# Reading a nanobody interface on ribosomal protein bS6

The target is bS6, a protein of the small ribosomal subunit, from Chloroflexota. The binder is a 117-residue nanobody.

Target sequence: MREYELTYIVRPDIDDEAVATVASRVEQTITANGGRVLKSTSWGKRRLAYPIRRYNEGTYILLRAEMADRAIREVERQLKLSEDVIRHLLVRVEEPEAAEAAVPPEPPAQPEAPAE

Starting nanobody: QVQLQESGGGLVEAGGSLRLSCLGSGLTIGDYSMGWFRQAPGKEREFVASISQYGSFINYADSVKGRFTISRDNAKNTVYLQMSSLKPEDTAVYYCAGIDGGRWSVWGQGTQVTVSS

In silico complex, binder last:
């Protein structure tokens, strides 16, 4: 079982109620397949570097979790089939330095993030 | 039959505070992502706040950000909504709800909150 960072982007045209159900389903898929969610947070709606499925923006959700192969496969299957998730990226966390860098304030570089 | 019981509603002056509680009387709240909704007379029910099963993901409607705080205490089988800086437009029946089967399908009976100007 290894630690992973999952970033997924939700369609900008669904409301907060629906965003909560998407997040709940991702967490439930992880735990139902033997994983453990460590942290999940929304960075809110952000401009995309290029359109995805004709959307120019999306709601970014970051999730940190411990997962084995089964949970990884099921989460990726869910995200690929979801009508509400337009993109995802799963990255394995390199344990010593990633754990040290787990302080949450800096989002990943986003070329279109709005200036202050 | 009653799975969620809200309490803590009442009459409060604008600018005041209330704390709502949601007790899992017929279910274990720790197994669910939970939330609060509200409905004013003649209006559609609207989302207020949600908190994931383990408390790692919290979401608020824009109209309440910075004023309301959702929390959970799984040992007490309870979800809370701390409301502050209350406005007359916050007047509504507040419902506790849980996500089951990927949908908001578990609901309480509601508690009235009335904010007077």
């Amino acid at each position: 079982m290894r630690e992973y960072e999952l970033t997924y982007i939700v369609r900008p045209d669904i409301d907060d109620e629906a965003v909560a159900t998407v997040a709940s389903r991702v967490e439930q898929t992880i735990t139902a397949n033997g994983g453990r969610v460590l942290k999940s947070t929304s960075w809110g709606k952000r401009r995309l570097a290029y359109p995805i499925r004709r959307y120019n923006e999306g709601t970014y959700i970051l999730l940190r979790a411990e997962m084995a192969d089964r949970a990884i496969r099921e989460v990726e299957r869910q995200l690929k089939l979801s009508e509400d998730v337009i993109r995802h990226l799963l990255v394995r966390v390199e344990e010593p330095e990633a754990a040290e860098a787990a302080v949450p304030p800096e989002p990943p570089a986003q070329p279109e993030a709005p200036a202050e | 039959q009653v799975q969620l019981q809200e309490s803590g509603g009442g009459l409060v002056e604008a600018g005041g505070s209330l704390r709502l509680s949601c007790l899992g009387s017929g279910l274990t709240i720790g197994d669910y992502s939970m939330g609060w909704f509200r409905q004013a007379p003649g209006k559609e029910r609207e989302f207020v706040a949600s908190i994931s099963q383990y408390g790692s993901f919290i979401n608020y409607a824009d109209s309440v950000k910075g004023r309301f705080t959702i929390s959970r205490d799984n040992a007490k089988n309870t979800v809370y909504l701390q409301m502050s800086s209350l406005k007359p437009e916050d007047t509504a029946v507040y419902y506790c709800a849980g996500i089951d089967g990927g949908r908001w399908s578990v609901w309480g009976q509601g508690t009235q909150v009335t904010v007077s100007s």

The site combines a helical face of the target, from Asp16 to about Gln28, with neighbouring strand residues Val37, Lys39 to Ser42, and Ile61. Numbering runs sequentially along each chain and follows no antibody scheme. All structures and outcomes here are computed, and none has been tested experimentally.

Replacements are always in the binder, and the residues they contact belong to the target. Each trial is compared with the parent, the best design so far, and only improvements are carried forward.

## Trial 1: p.Ser56Asn and p.Ile99Ser

Binder Ser56, in CDR2, rests against target Lys39 and Ser40. Ile99, in CDR3, lies on target Thr21 and Ser24. Which way does predicted affinity move?

Result: Sharply downward.

The variant finds no reliable docking position. Losing isoleucine's nonpolar bulk could matter, as could crowding at 56.

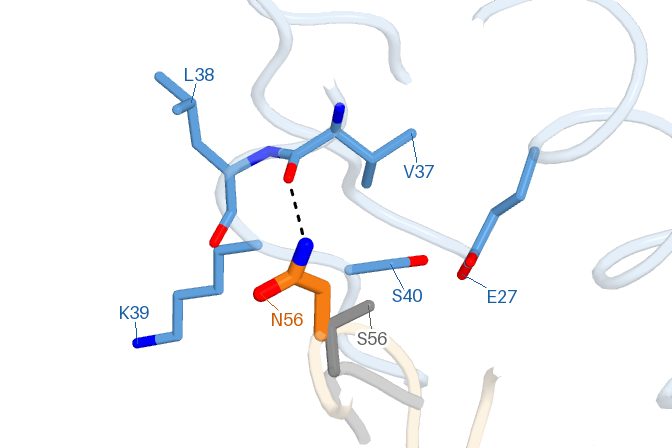
Replacement p.Ser56Asn near target Lys39 and Ser40, with the old side chain gray, the new one orange and target residues blue. Throughout, dashed lines are the polar contacts of just the one model drawn; the text follows the consensus of the predictions, so the two can differ.

## Trial 2: p.Tyr54Ser and p.Gly55Asn

In CDR2, Tyr54 leans on target Thr31, while Gly55 has no steady partner. Would these replacements compromise the binder's hold?

Result: Unlikely; the predicted hold tightens greatly, and this variant becomes the parent.

Ser54 hydrogen-bonds to target Glu27 through both backbone and side chain, and meets target Val37. Asn55 makes no steady contact, but binder Ser56 and Phe57 gain hydrogen bonds to the backbone of target Ser40. A small residue at 54 may let the loop settle against the strand, though Asn55 could also shape it.

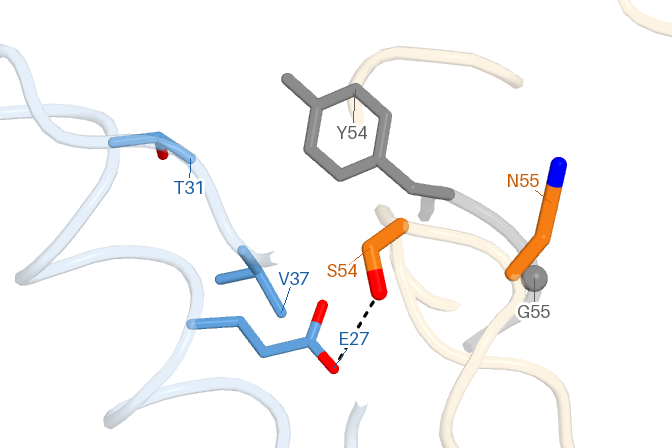
Replacements p.Tyr54Ser and p.Gly55Asn beside target Glu27, Thr31 and Val37.

## Trial 3: p.Gln53Leu and p.Ser54Leu

Gln53, in CDR2, grazes target Glu27, Gln28 and Thr31, and Ser54 bonds to Glu27. Where does this variant stand in predicted binding?

Result: Far behind the parent.

No convincing complex emerges. Leucine side chains cannot form hydrogen bonds, which probably suits this polar patch poorly.

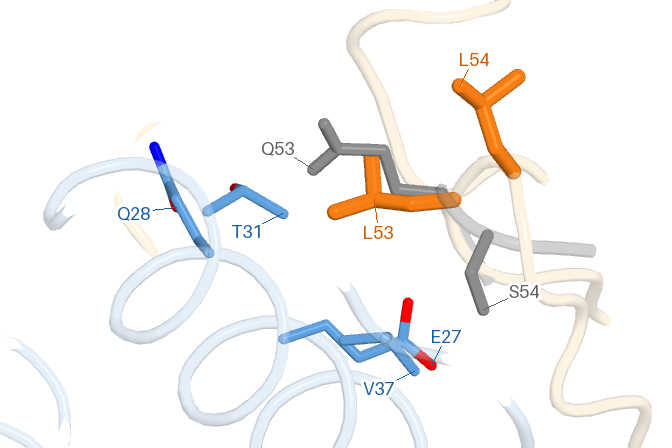
Replacements p.Gln53Leu and p.Ser54Leu overlaid on the parent's pose, near target Glu27, Gln28 and Thr31.

## Trial 4: p.Ser52Gln, p.Ser54Arg and p.Ser56Thr

CDR2 serines 52 and 54 bond to target Glu27, and Ser56 to the Ser40 backbone. How does replacing all three alter the modelled interaction?

Result: It is greatly diminished.

Gln52 bonds instead to the backbone of target Ala20, and Arg54 only brushes Thr31 and Val37. Thr56 picks up Glu27, but both bonds to Ser40 vanish and binder Phe57 loses packing. The larger side chains seem to displace the loop.

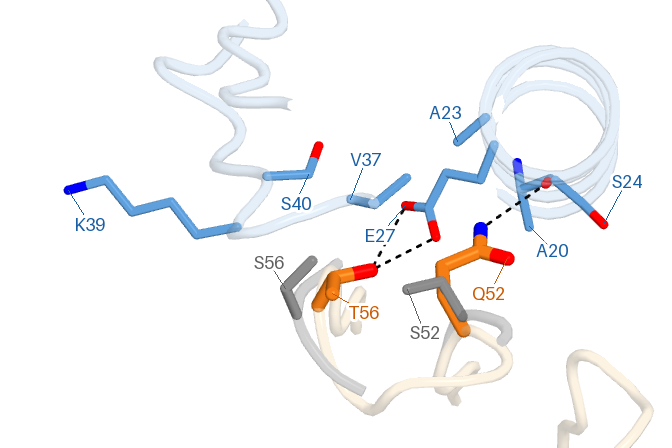
Replacements p.Ser56Thr and p.Ser52Gln among target Ala20, Glu27, Lys39 and Ser40.

## Trial 5: p.Ser54Tyr, p.Ser56Pro and p.Gly102Leu

Ser54 and Ser56 hold target Glu27 and Ser40, while Gly102, in CDR3, skims Thr21 and Arg25. Is the variant expected to keep, gain or lose binding?

Result: It is likely to lose a great deal.

Its placement is uncertain. Both serine hydroxyls are gone and proline restricts the backbone, either of which could unsettle CDR2.

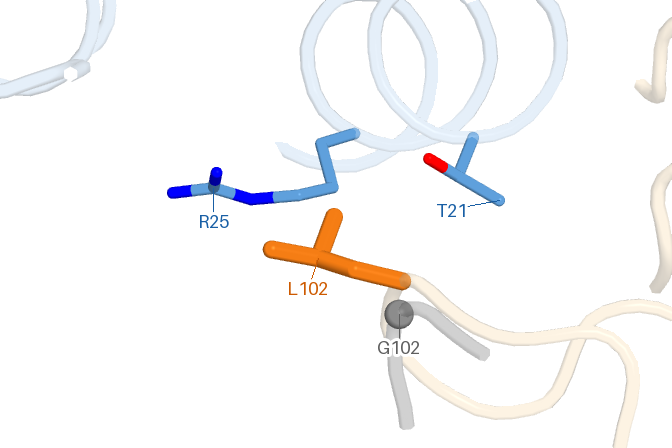
Replacement p.Gly102Leu overlaid on the parent's pose, near target Thr21 and Arg25.

## Trial 6: p.Ser33Gly, p.Ile99Val and p.Gly102Pro

Ser33, in CDR1, bonds to target Ser24. Ile99 covers Thr21 and Ser24, and Gly102 hardly reaches the target. Is this combination affinity-enhancing, affinity-reducing or neutral?

Result: Affinity-reducing, by prediction.

Gly33, Val99 and Pro102 make only glancing contact. Binder Trp104 trades its bond to target Glu17 for one to Thr21, and binder Phe47 and Gln53 gain contacts. These apparently cannot offset thinner coverage of the helix.

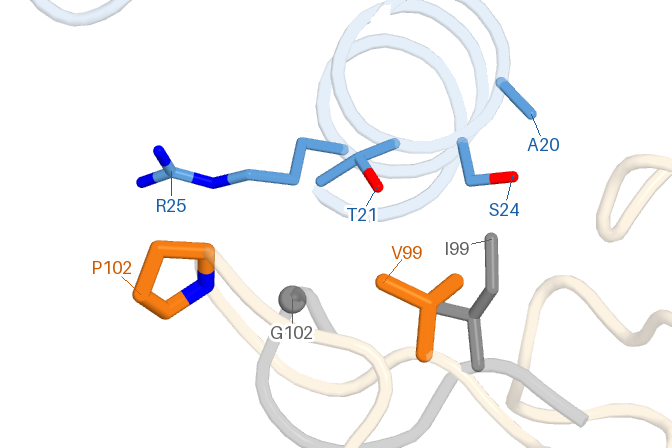
Replacements p.Ile99Val and p.Gly102Pro facing target Thr21, Ser24 and Arg25.

## Trial 7: p.Ser50Ala and p.Phe57Leu

In CDR2, Ser50 just reaches target Ala20. Phe57 spans target Val19, Ala23, Ser40 to Ser42, and Ile61. In which direction does computed affinity go?

Result: Downward.

Ala50 remains marginal. Leu57 keeps the strand packing but loses Val19, Ala23 and the backbone bond to Ser40. Leucine is probably too small to bridge helix and strand.

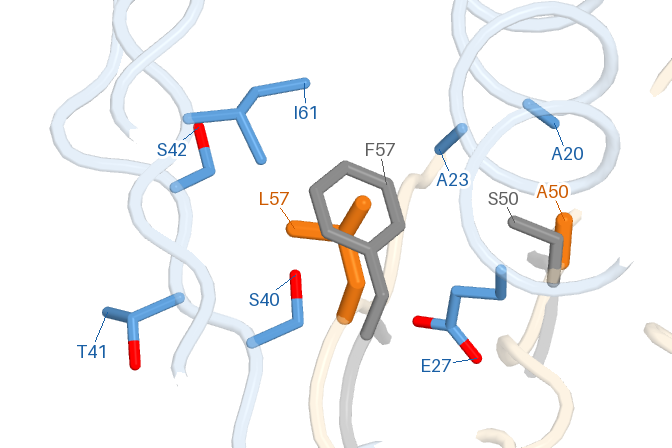
Replacements p.Phe57Leu and p.Ser50Ala near target Ala20, Ala23, Ser40 and Ile61.

## Trial 8: p.Asn59Gln and p.Trp104Phe

Asn59, in CDR2, touches target Asp16. Trp104, in CDR3, covers Glu17, Ala20 and Thr21 and bonds to the Glu17 backbone. Would this pair weaken the hold?

Result: Unlikely; the predicted hold tightens, making this the new parent.

Gln59 bonds to the backbone of target Asp16 and reaches Val19. Phe104 keeps the packing without the hydrogen bond, while binder Ser56 loses its packing against Ser40. Glutamine's extra reach may explain the gain, but neither replacement is tested alone.

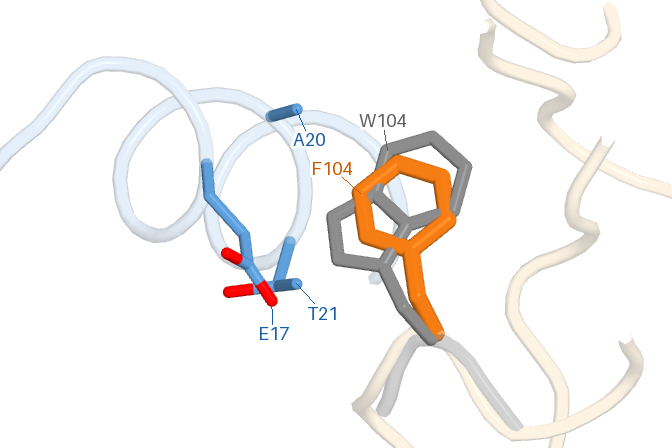
Replacement p.Trp104Phe against target Glu17, Ala20 and Thr21.

## Trial 9: p.Ser33Lys, p.Ser54Thr and p.Gly102Asn

Ser33 bonds to target Ser24, Ser54 bonds to Glu27, and Gly102 grazes Thr21. How does the variant compare in predicted binding?

Result: It falls far behind.

No dependable pose is found. A long, charged lysine may fit badly against the helix, and threonine may crowd position 54.

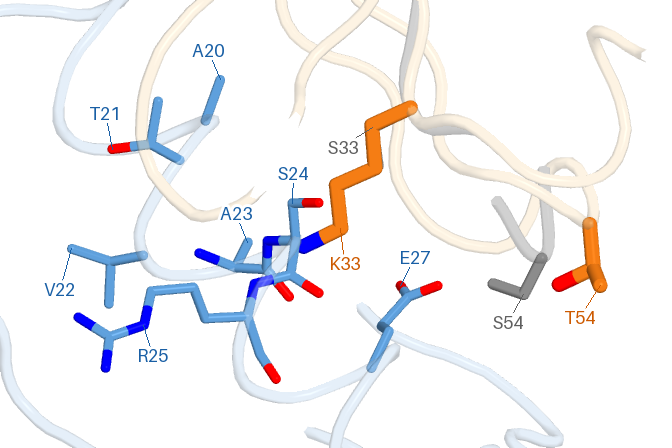
Replacements p.Ser33Lys and p.Ser54Thr overlaid on the parent's pose, near target Ser24 and Glu27.

## Trial 10: p.Ser54Thr and p.Ile99Leu

Ser54 engages target Glu27 and Val37, while Ile99 lies across Ala20, Thr21 and Ser24. What do these conservative replacements do to the modelled interaction?

Result: They diminish it greatly.

Thr54 keeps its side-chain bond to Glu27 but loses the backbone bond and Val37. Leu99 retains only Thr21, and binder Ser56 releases its bond to Ser40. Exact shape appears to matter even when the chemistry is similar.

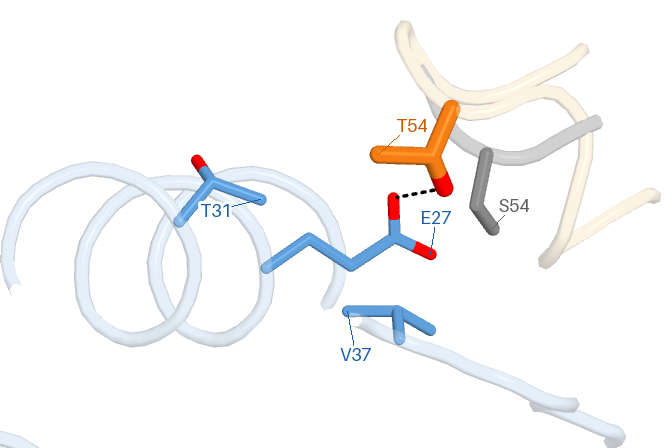
Replacement p.Ser54Thr beside target Glu27, Thr31 and Val37.

## Trial 11: p.Ser56Trp and p.Phe104Val

Ser56 touches target Lys39 and bonds to Ser40. Phe104 covers Glu17, Ala20 and Thr21. Should we expect binding to be kept, gained or lost?

Result: A large loss is expected.

The variant cannot be placed with confidence. Tryptophan may overfill the space by the strand, while valine offers the helix much less surface.

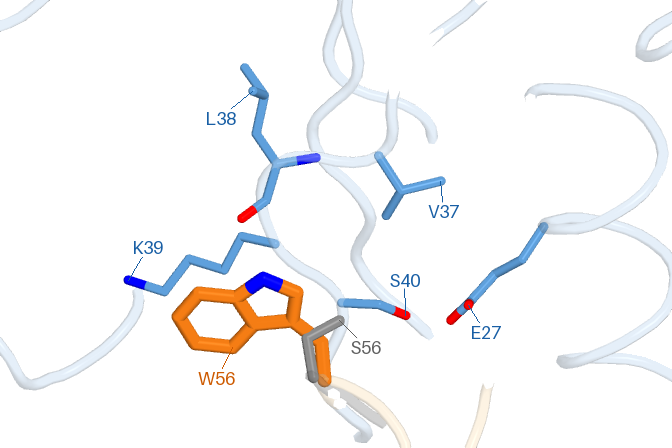
Replacement p.Ser56Trp near target Val37, Lys39 and Ser40.

## Trial 12: p.Ser52Thr and p.Ser56Gly

Ser52 bonds to target Glu27, and Ser56 to the Ser40 backbone. Does this pair enhance affinity, reduce it or leave it alone?

Result: It reduces predicted affinity.

Thr52 keeps Glu27 and adds packing against Ala23. Gly56 loses its bond, and binder Phe57 slips off target Ser40 and Thr41. The missing hydroxyl at 56 is the likelier cause.

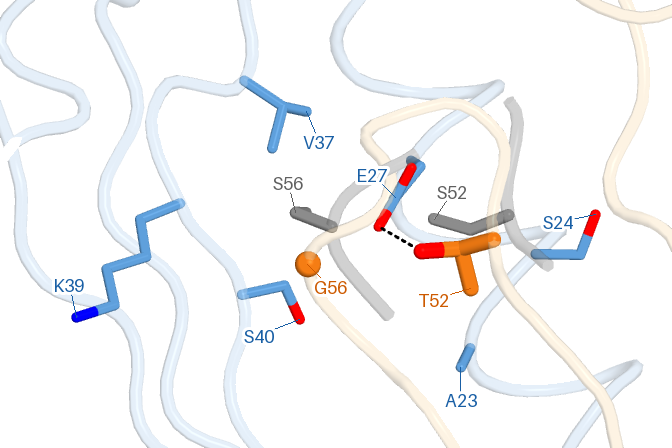
Replacements p.Ser56Gly and p.Ser52Thr near target Ala23, Glu27 and Ser40.

## Trial 13: p.Ser50Tyr, p.Ser54Tyr and p.Ile99His

Ser50 skims target Ala20, Ser54 holds Glu27, and Ile99 covers Ala20, Thr21 and Ser24. Which way do three ring-bearing residues move predicted affinity?

Result: Steeply downward.

Tyr50 bonds to target Ala20 and Ser24, and His99 to Thr21. However, Tyr54 lacks the side-chain bond to Glu27, His99 leaves Ala20 and Ser24, and binder Phe57 loses Val19 and Thr41. The new hydrogen bonds seem to come at the expense of fit.

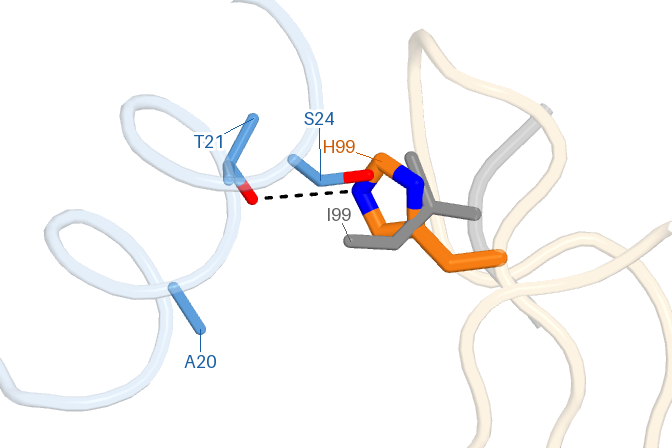
Replacement p.Ile99His facing target Ala20, Thr21 and Ser24.

## Trial 14: p.Asp31Asn, p.Ser33His and p.Phe104Trp

In CDR1, binder Asp31 brushes target Gln28 and Ser33 bonds to Ser24. Phe104 lies on Glu17, Ala20 and Thr21. Would these replacements loosen the hold?

Result: Unlikely; the modelled hold tightens, and the variant becomes the parent.

Asn31 stays peripheral, His33 settles on Ala20 and Ser24, and Trp104 regains its bond to the Glu17 backbone. Binder Gln53 now bonds to the side chain and backbone of target Ser24, although Gln59 leaves Val19. Fuller coverage of the helix may help, as may removing a negative charge near an acidic site; the contributions cannot be separated.

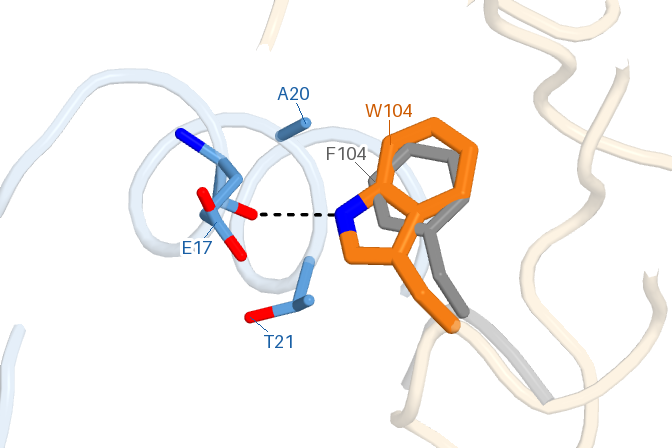
Replacement p.Phe104Trp against target Glu17, Ala20 and Thr21.

## Trial 15: p.Ser50Gly and p.Ser54Arg

Ser50 scarcely meets target Ala20, while Ser54 engages Glu27 and Val37. Where does this variant rank in predicted binding?

Result: Far below the parent.

No trustworthy complex forms. Arginine might seem a natural partner for Glu27, but as in trial 4, its bulk may outweigh its charge.

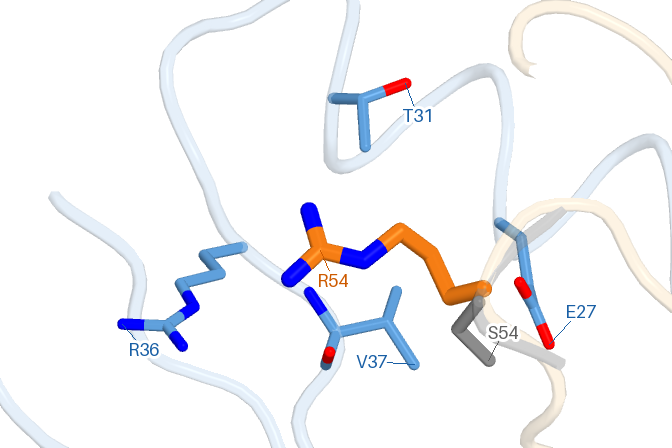
Replacement p.Ser54Arg overlaid on the parent's pose, near target Glu27, Arg36 and Val37.

## Trial 16: p.Ser56Asp, p.Phe57Trp and p.Gly102Tyr

Ser56 and Phe57 both bond to the backbone of target Ser40, with Phe57 bridging to the helix. Gly102 grazes Thr21. How is the computed interaction altered?

Result: It is severely diminished.

The pose is unresolved. Aspartate brings negative charge near target Glu27, and tryptophan may be too large, but these remain guesses.

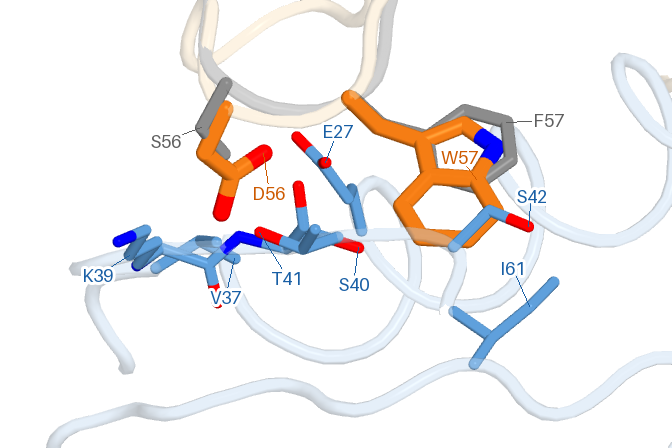
Replacements p.Phe57Trp and p.Ser56Asp overlaid on the parent's pose, near target Glu27, Ser40 and Ile61.

## Trial 17: p.Gln53Arg and p.Gln59Asn

Gln53 bonds to target Ser24. Gln59 bonds to the Asp16 backbone and touches Ala20. Is binding expected to hold, rise or fall?

Result: It is expected to fall a long way.

No clear docking position emerges. Earlier parents dock with Asn59, so Arg53 is the stronger suspect, perhaps disrupting the bonds to Ser24.

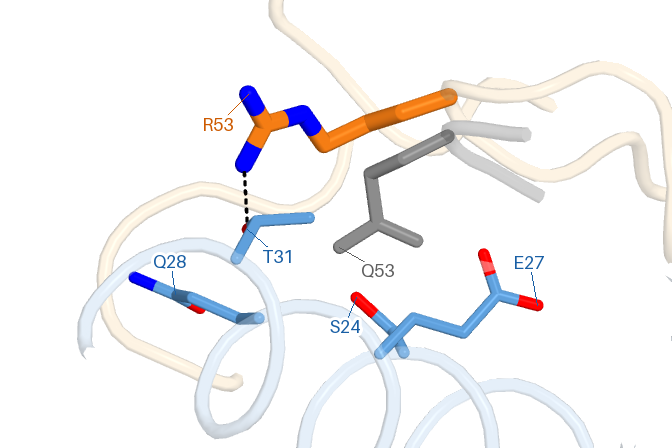
Replacement p.Gln53Arg near target Ser24, Glu27, Gln28 and Thr31.

## Trial 18: p.Phe57Met and p.Gly102Ser

Phe57 fills the space between the target's helix and strands, and Gly102 skims Thr21. Is this pair affinity-enhancing, affinity-reducing or neutral?

Result: Strongly affinity-reducing, by prediction.

Met57 keeps the Ser40 backbone bond but loses Val19, Thr41 and Ser42, while Ser102 stays marginal. Binder Gln53 and Gln59 also lose their hydrogen bonds. A flexible chain probably cannot fill this space as the flat ring does.

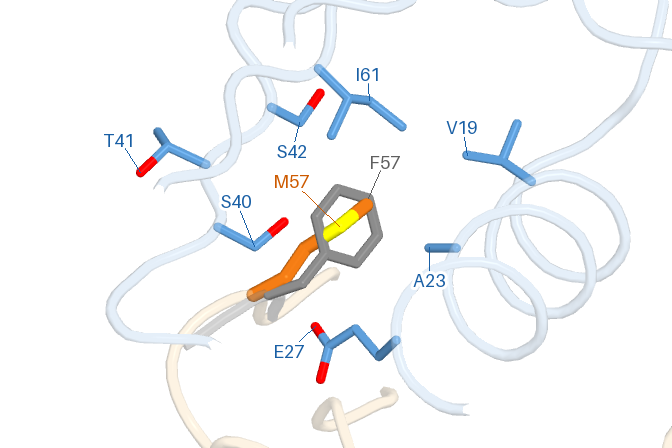
Replacement p.Phe57Met among target Val19, Ala23, Ser40 and Ile61.

## What this target wants

The best design comes from trial 14. It has a confidently modelled interface and far better predicted binding than the start, carrying p.Asp31Asn, p.Ser33His, p.Tyr54Ser, p.Gly55Asn and p.Asn59Gln.

Final sequence: QVQLQESGGGLVEAGGSLRLSCLGSGLTIGNYHMGWFRQAPGKEREFVASISQSNSFIQYADSVKGRFTISRDNAKNTVYLQMSSLKPEDTAVYYCAGIDGGRWSVWGQGTQVTVSS

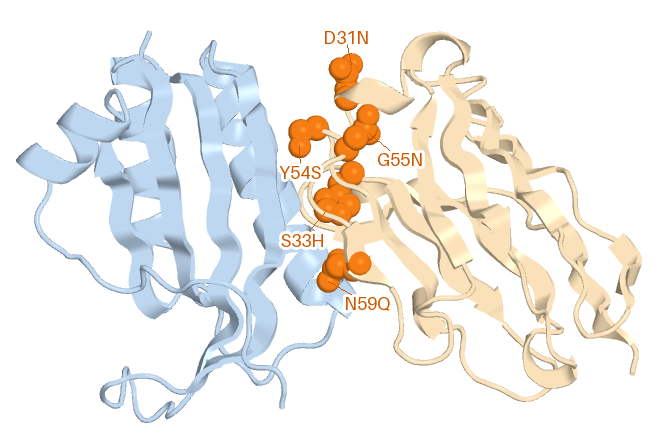
The whole final complex, with the target pale blue, the binder pale orange and side chains that differ from the start as orange spheres.

The predictions favor small hydroxyl side chains in CDR2: Ser52 and Ser54 for target Glu27, and Ser56 for the backbone of target Ser40. Beside them, binder Phe57 supplies a ring that bridges helix and strands.

Along the target helix, they favor binder His33 and Ile99 over Ala20 and Ser24, and an aromatic residue at 104 over Glu17. Glutamines at 53 and 59 offer hydrogen bonds to target Ser24 and Asp16, while the untested framework residues Phe37 and Phe47 pack against the acidic end of the helix.

Because every trial combines replacements, individual preferences are inferences. With that caution, the predictions favor avoiding anything larger than serine at 54, any departure from Ser56, Phe57 or Ile99, and arginine introduced simply to match the target's charge.